User: Here are the two starting sequences. The target is a DUF4440 domain-containing protein from Streptomyces, and the binder is a 72-residue minibinder.
Target: MTATDDERIQGLWDAMARGWAEGDAHSFAAVFAEDCDFTTVRGEKPPGRAGIAAGHDQLFRTAYRSTRLDARVQSIRYPRPDLATVNVESTVVASDGTSLARTHALAVVERDVAAGADGAWRITAFHNMVPAPRPATPPASEN
Starting binder: MKKSPISSFVRDFLFELLEALENLYEDGEASEEEREEAKRRAREGIRELKKEYGGDPEFRAMVRLIREELRR
Where does the binder sit?

Advisor: Mostly on one target helix, from Gly51 to Arg61, and on the loops beside it: Thr40 to Glu44, Thr62 to Arg65, Ser99, and the stretch from Val130 to Thr137. The binder's first helix supplies Phe9, which is surrounded by target Phe38, Thr40, Pro46, Ile52, Gly55 and His56. Nearby, binder Asp12 hydrogen-bonds around target Thr40 and Val41, and binder Phe13 meets target Leu59, Ala63 and Tyr64. The second helix adds charge pairs, binder Glu48 with target Arg65 and binder Glu52 with target Arg61. Both the structures and the changes in binding come from a computational model that scores predicted interfaces; nothing here is measured.

User: Take the starting design as the reference. What do E37D and R41K do, both on the second helix?

Advisor: With E37D and R41K, the modelled interaction gets stronger, and this variant becomes the reference. Arg41 hydrogen-bonds to the backbone of target Ser99. Lys41 keeps that bond and also rests against target Leu100. Glu37 only grazes target Thr98, and Asp37 has no lasting contact. The added contact at Leu100 may help, but the two mutations aren't separated.

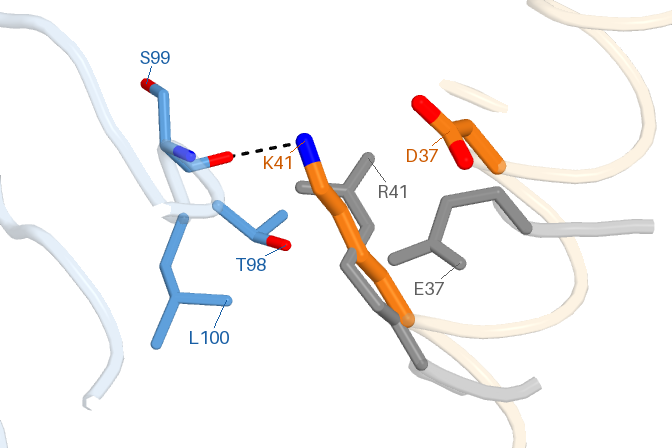
E37D and R41K near target Thr98, Ser99 and Leu100, with the old side chains in gray, the new ones in orange and the target's residues in blue. These views use one predicted model apiece and draw its polar contacts as dashes; only those that persist from model to model count as bonds in the text.

User: Next come F15Y and E16K, neighbours on the first helix. What changes?

Advisor: F15Y and E16K together make the modelled interaction stronger again, so both are carried forward. Phe15 lies against target Arg42, and Tyr15 covers target Val41 as well. Glu16 has only a glancing touch with target Val41 and Val130, while Lys16 settles against Val130. A likely reason is the extra contact with the two valines, though the variant can't say which mutation matters more.

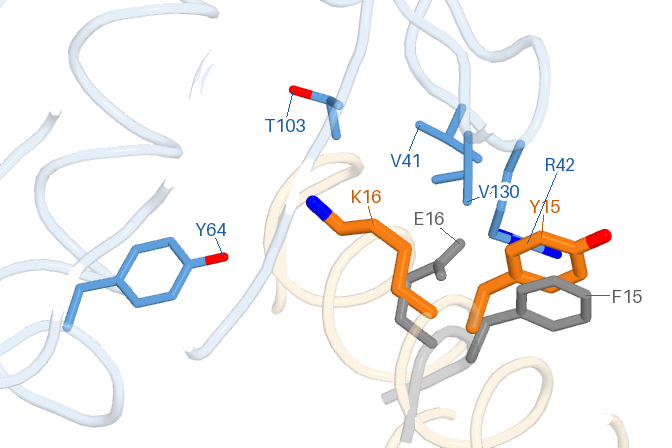
F15Y and E16K beside target Val41, Arg42, Tyr64, Thr103 and Val130.

User: What about E48D with L49V, on the second helix? Both make a side chain smaller.

Advisor: The variant with E48D and L49V has a weaker modelled interaction, and the reference stays. In the reference, Glu48 touches target Thr62 and forms a salt bridge with target Arg65. Asp48 keeps the first contact and loses the salt bridge. Leu49 also rests on Thr62, and Val49 just brushes Thr62 and Ala63. The shorter acid probably gives up useful charge pairing, but the smaller residue at 49 could contribute too.

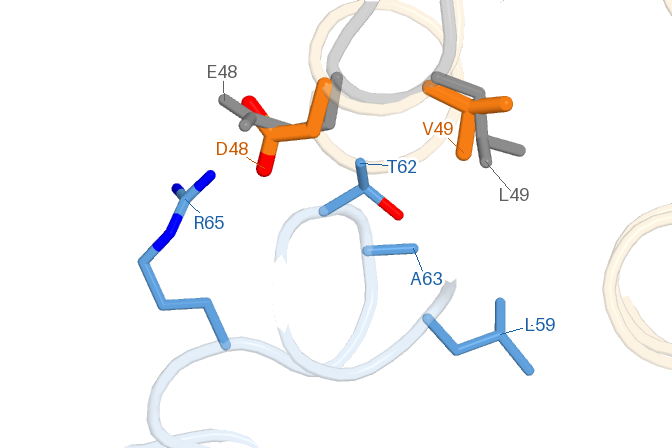
E48D and L49V near target Leu59, Thr62, Ala63 and Arg65.

User: Now F13A on the first helix, paired with Y53F on the second. How does that fare?

Advisor: F13A plus Y53F leaves the modelled interaction much weaker, so the reference is unchanged. Phe13 normally covers target Leu59, Ala63 and Tyr64, and Tyr53 touches target Gln58 and hydrogen-bonds to target Arg61. The model doesn't settle on a reliable placement for this variant, so its new contacts can't be read. Alanine removes a large apolar surface, which may matter, but the pair leaves the cause open.

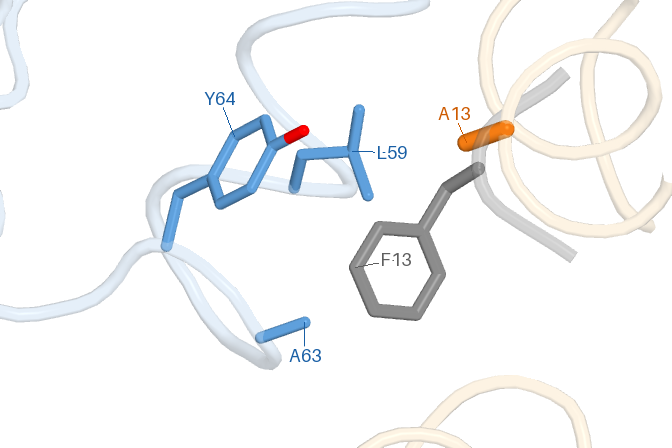
F13A laid onto the earlier design's pose, near target Leu59, Ala63 and Tyr64.

User: And E26Q, at the far end of the first helix, with K41L?

Advisor: With E26Q and K41L, the modelled interaction drops sharply; the reference stays. Leu41 gains apolar contact with target Ala94 and Thr98 and keeps Leu100, but loses the hydrogen bond to the backbone of target Ser99. Residue 26 only skims the target before and after. Elsewhere, Ser7 and Asp12 of the binder each lose a hydrogen bond. Leucine can't replace lysine's polar contact, which is a plausible cause, although E26Q came along with it.

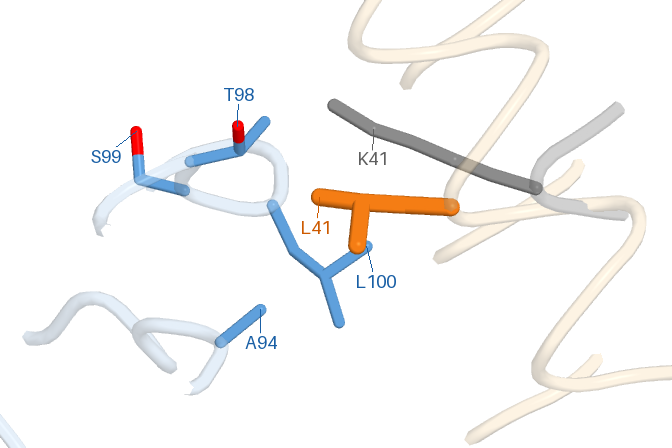
K41L beside target Ala94, Thr98, Ser99 and Leu100.

User: What do N23Y, on the first helix, and E48T do together?

Advisor: N23Y and E48T give a far weaker modelled interaction, and neither is kept. Asn23 sits against target Pro133, while Glu48 touches Thr62 and pairs with Arg65 on the target. The predicted pose is too uncertain to show what replaces them. Threonine has no charge to offer Arg65, which may be part of the loss, but N23Y isn't ruled out.

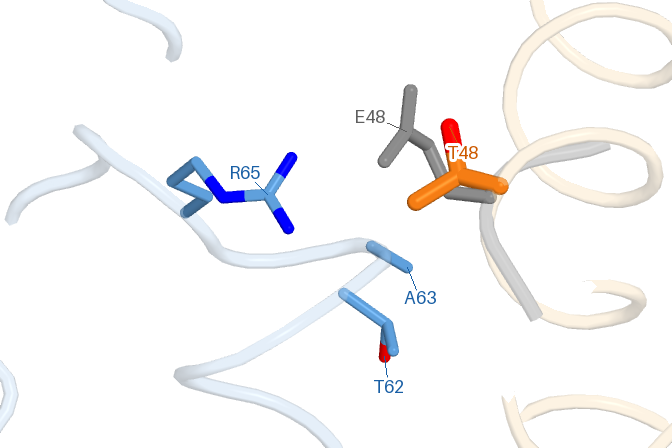
E48T laid onto the earlier design's pose, near target Thr62, Ala63 and Arg65.

User: Then a triple variant: I6A in the opening loop, N23Y again, and Y53F again.

Advisor: I6A, N23Y and Y53F together make the modelled interaction much weaker, so the reference holds. Ile6 only grazes target Gln58, Asn23 meets target Pro133, and Tyr53 contacts target Gln58 and Arg61. Once more the model gives no dependable pose. The contacts don't explain so large a drop, and three simultaneous mutations can't be untangled here.

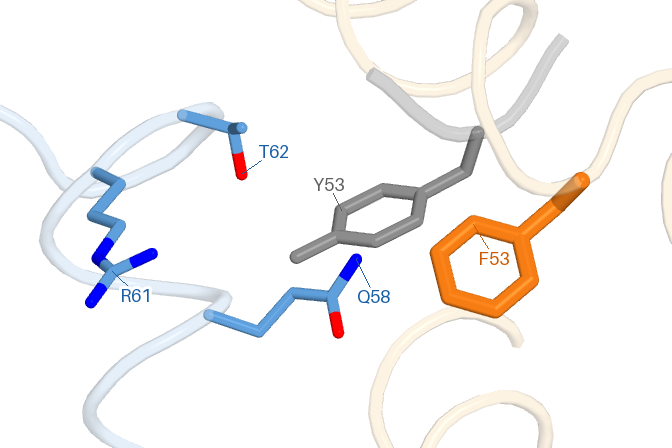
Y53F near target Gln58, Arg61 and Thr62.

User: Another triple: M1N at the start of the chain, K16I, and E29N in the loop between the helices?

Advisor: M1N, K16I and E29N strengthen the modelled interaction, and all three join the reference. Lys16 leans on target Val130; Ile16 touches both Val130 and Val41. Residue 1 has no lasting contact either way. Glu29 loses its hydrogen bond to target Thr137 on becoming asparagine, which only grazes that residue. An apolar side chain suits the two valines, so K16I is the likeliest source of the gain, though it isn't isolated.

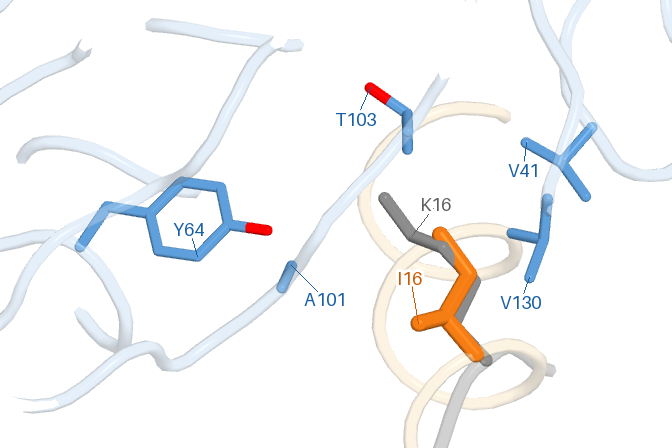
K16I among target Val41, Tyr64, Ala101, Thr103 and Val130.

User: How about I6L with D12E, which keeps the charge at 12 but lengthens the side chain?

Advisor: I6L and D12E weaken the modelled interaction, so the reference stays as it is. Asp12 hydrogen-bonds to target Thr40 and to the backbones of target Val41 and Arg42. Glu12 keeps only the Val41 bond and adds one to target Asn128. Leu6 loses the slight touch Ile6 has with Gln58. The longer acid may simply fit this spot less well, with I6L as a possible contributor.

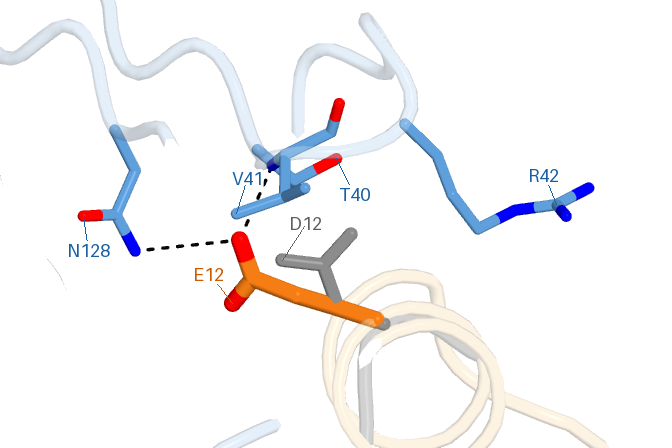
D12E near target Thr40, Val41, Arg42 and Asn128.

User: Now R11D, which reverses a charge on the first helix, together with D12Q.

Advisor: The variant with R11D and D12Q has a weaker modelled interaction, and the reference is retained. Arg11 pairs with target Glu44 but lies close to target Arg42. Asp11 reverses this, pairing with Arg42 and crowding Glu44 with like charge. Gln12 makes the same exchange as Glu12, losing Thr40 and the Arg42 backbone for Asn128. Swapping one charge pair for another brings no evident benefit, and the shares of the two mutations are unknown.

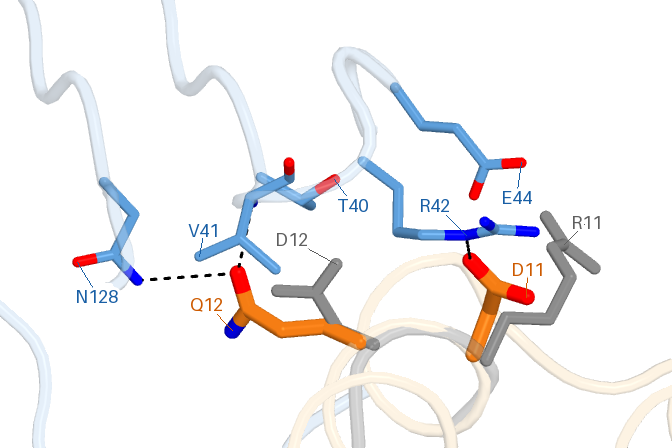
R11D and D12Q beside target Thr40, Val41, Arg42, Glu44 and Asn128.

User: What happens with S7I in the opening loop and F9V just after it?

Advisor: S7I and F9V cause a large loss in the modelled interaction; the reference remains. Ser7 makes two hydrogen bonds to target Gln58, one through its backbone, and Ile7 makes none. Val9 touches target Pro46, Gly55 and Leu59, but no longer reaches Phe38, Thr40, Ile52 or His56. Val10 on the binder also loses its contacts with Gln58 and Leu59. Valine is probably too small to fill phenylalanine's place, and the lost polar contacts may add to the damage.

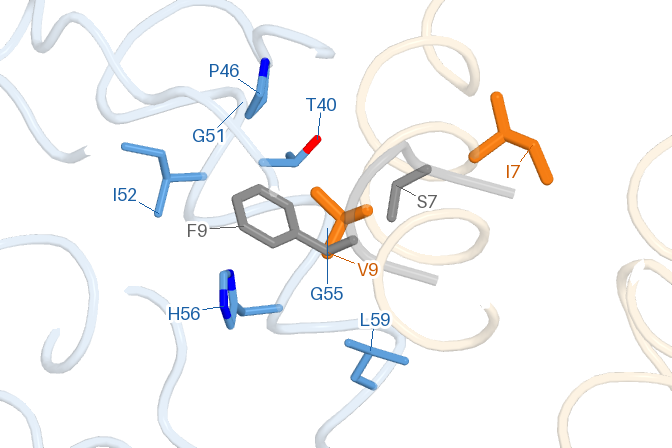
S7I and F9V around target Thr40, Pro46, Gly51, Ile52, Gly55, His56 and Leu59.

User: Next, P5K in the opening loop, with L49V back again.

Advisor: P5K and L49V make the modelled interaction stronger, and the variant becomes the reference. Residue 5 bonds to target Gln58 through its backbone, before and after. Val49 has a lighter touch on target Thr62 and Ala63 than Leu49, while the binder's Glu48 gains Ala63 and its Tyr53 gains Thr62. These small shifts don't clearly explain the gain. They do show that L49V can sit in an improved design, which puts more suspicion on E48D in the earlier pair.

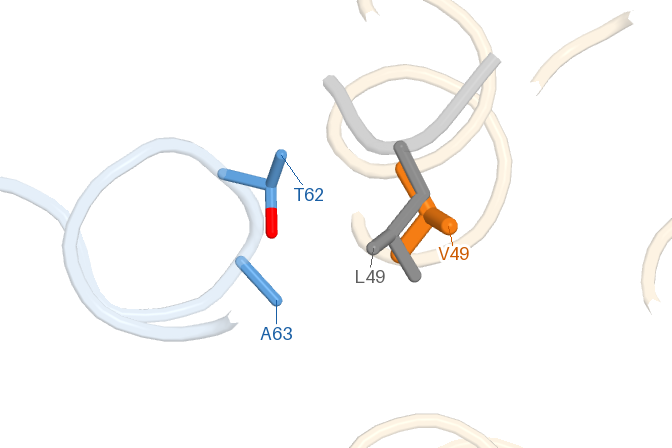
L49V near target Thr62 and Ala63.

User: N23Y and Y53F return, this time with S31T in the loop between the helices. And now?

Advisor: N23Y, S31T and Y53F leave the modelled interaction essentially unchanged, so the reference stays. Tyr23 still meets target Pro133, Phe53 still covers target Gln58 and Thr62, and residue 31 has no lasting contact. An aromatic ring at 53 seems to be enough without its hydroxyl. N23Y and Y53F are evidently tolerated in this background, so the earlier triple's loss may owe more to I6A or to the older background.

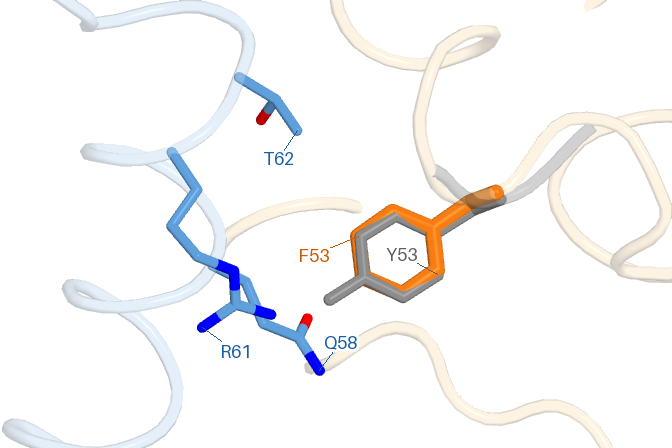
Y53F beside target Gln58, Arg61 and Thr62.

User: What about D12F, a large aromatic at 12, with E48R?

Advisor: D12F and E48R leave the modelled interaction far weaker, and neither is adopted. Phe12 gives up every hydrogen bond of Asp12 and lies against target Val41, Thr103 and Val130. Arg48 bonds to the backbone of target Arg65, but loses the salt bridge and the Thr62 contact. Putting a positive charge beside Arg65 is likely unfavourable, and the bulk at 12 may hurt as well; the variant doesn't divide the blame.

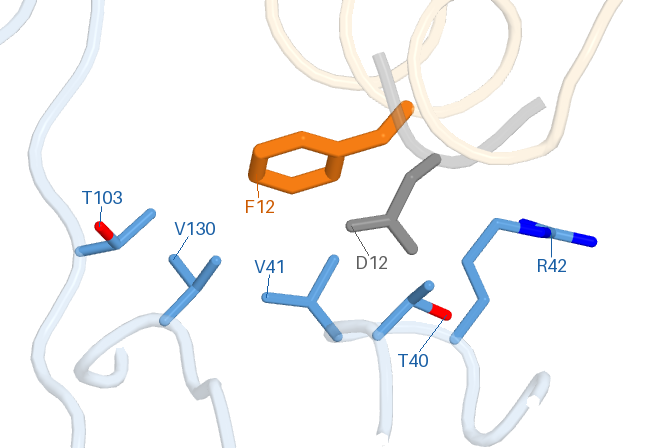
D12F near target Thr40, Val41, Arg42, Thr103 and Val130.

User: F13A comes back, now with S31T. Does it behave as before?

Advisor: No: with F13A and S31T, the modelled interaction stays about the same, and the reference is kept. Ala13 touches only target Tyr64, having lost Leu59 and Ala63. The binder's Ser7 shifts its side-chain hydrogen bond from Gln58 to the backbone of target Gly55, which may compensate in part. So the large loss seen earlier with F13A and Y53F can't be pinned on F13A alone.

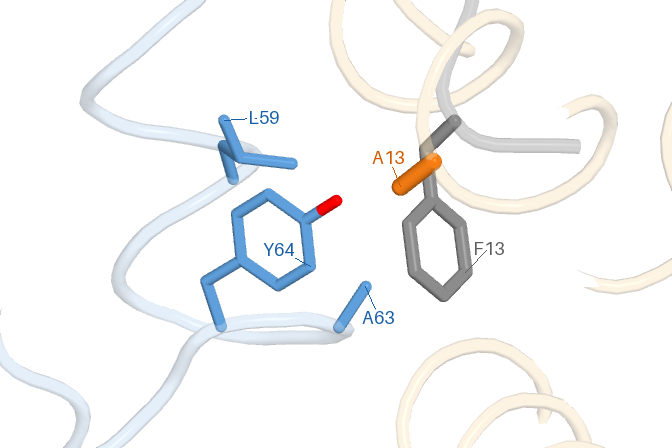
F13A beside target Leu59, Ala63 and Tyr64.

User: And K5E with D12T?

Advisor: K5E and D12T produce no real change in the modelled interaction, so the reference stands. Glu5 keeps the backbone bond to target Gln58. Thr12 touches only target Val41 and has none of Asp12's hydrogen bonds. Those bonds therefore look less decisive than their number suggests. Threonine is about as small as aspartate, unlike the Glu, Gln and Phe tried at 12, so size may matter more there.

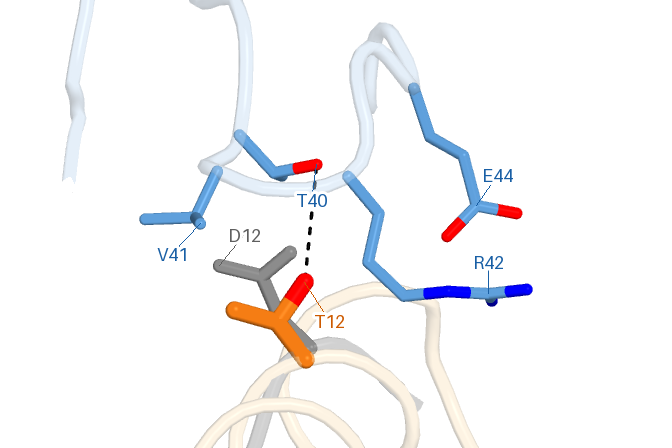
D12T near target Thr40, Val41, Arg42 and Glu44.

User: Which design is the best overall, then?

Advisor: It is the variant that brought in P5K and L49V, on top of M1N, F15Y, K16I, E29N, E37D and R41K. Its modelled interaction is far stronger than the starting design's, and the model is confident in its interface.
Final binder: NKKSKISSFVRDFLYILLEALENLYEDGNASEEEREDAKRKAREGIREVKKEYGGDPEFRAMVRLIREELRR

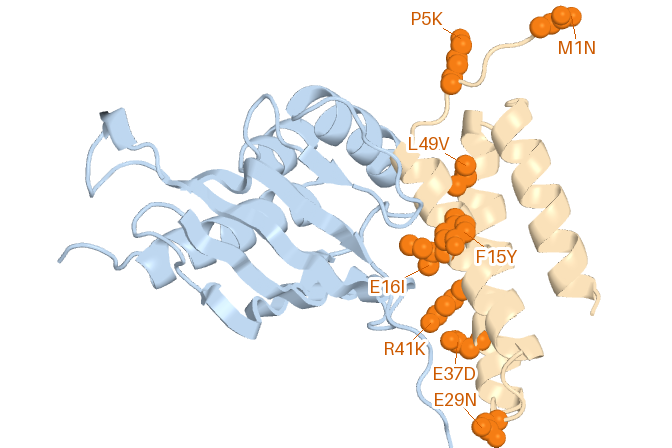
The whole final complex, with the target in pale blue, the binder in pale orange and the side chains that differ from the start as orange spheres.

User: So what does this target want from a binder?

Advisor: The predictions favor a large aromatic at 9, filling the apolar pocket around target Phe38, Pro46 and Ile52, with a small polar residue at 7 bonding to Gln58. Replacing both at once is costly, so their separate weights are unknown. At 16, facing Val41 and Val130, they favor an apolar side chain such as isoleucine, with tyrosine beside it at 15.

On the second helix, position 41 favors lysine, which reaches the backbone of Ser99; leucine there accompanies a large loss. Position 48 favors glutamate, opposite Arg65. Asp, Thr and Arg all coincide with weaker predictions, though always alongside another mutation. An aromatic suits 53, with or without the hydroxyl.

Some positions are more forgiving. At 12, small Asp or Thr does well, while Glu, Gln and Phe each appear in weaker variants. Position 13 accepts alanine in the final background, 23 accepts Asn or Tyr, and 5 accepts Lys or Glu. What to avoid, on these predictions, is shrinking the aromatic at 9, placing positive charge next to Arg65, and trading the polar reach at 41 for grease. Most mutations were tested in company, so these are leanings, and only experiments can show whether any of these designs binds.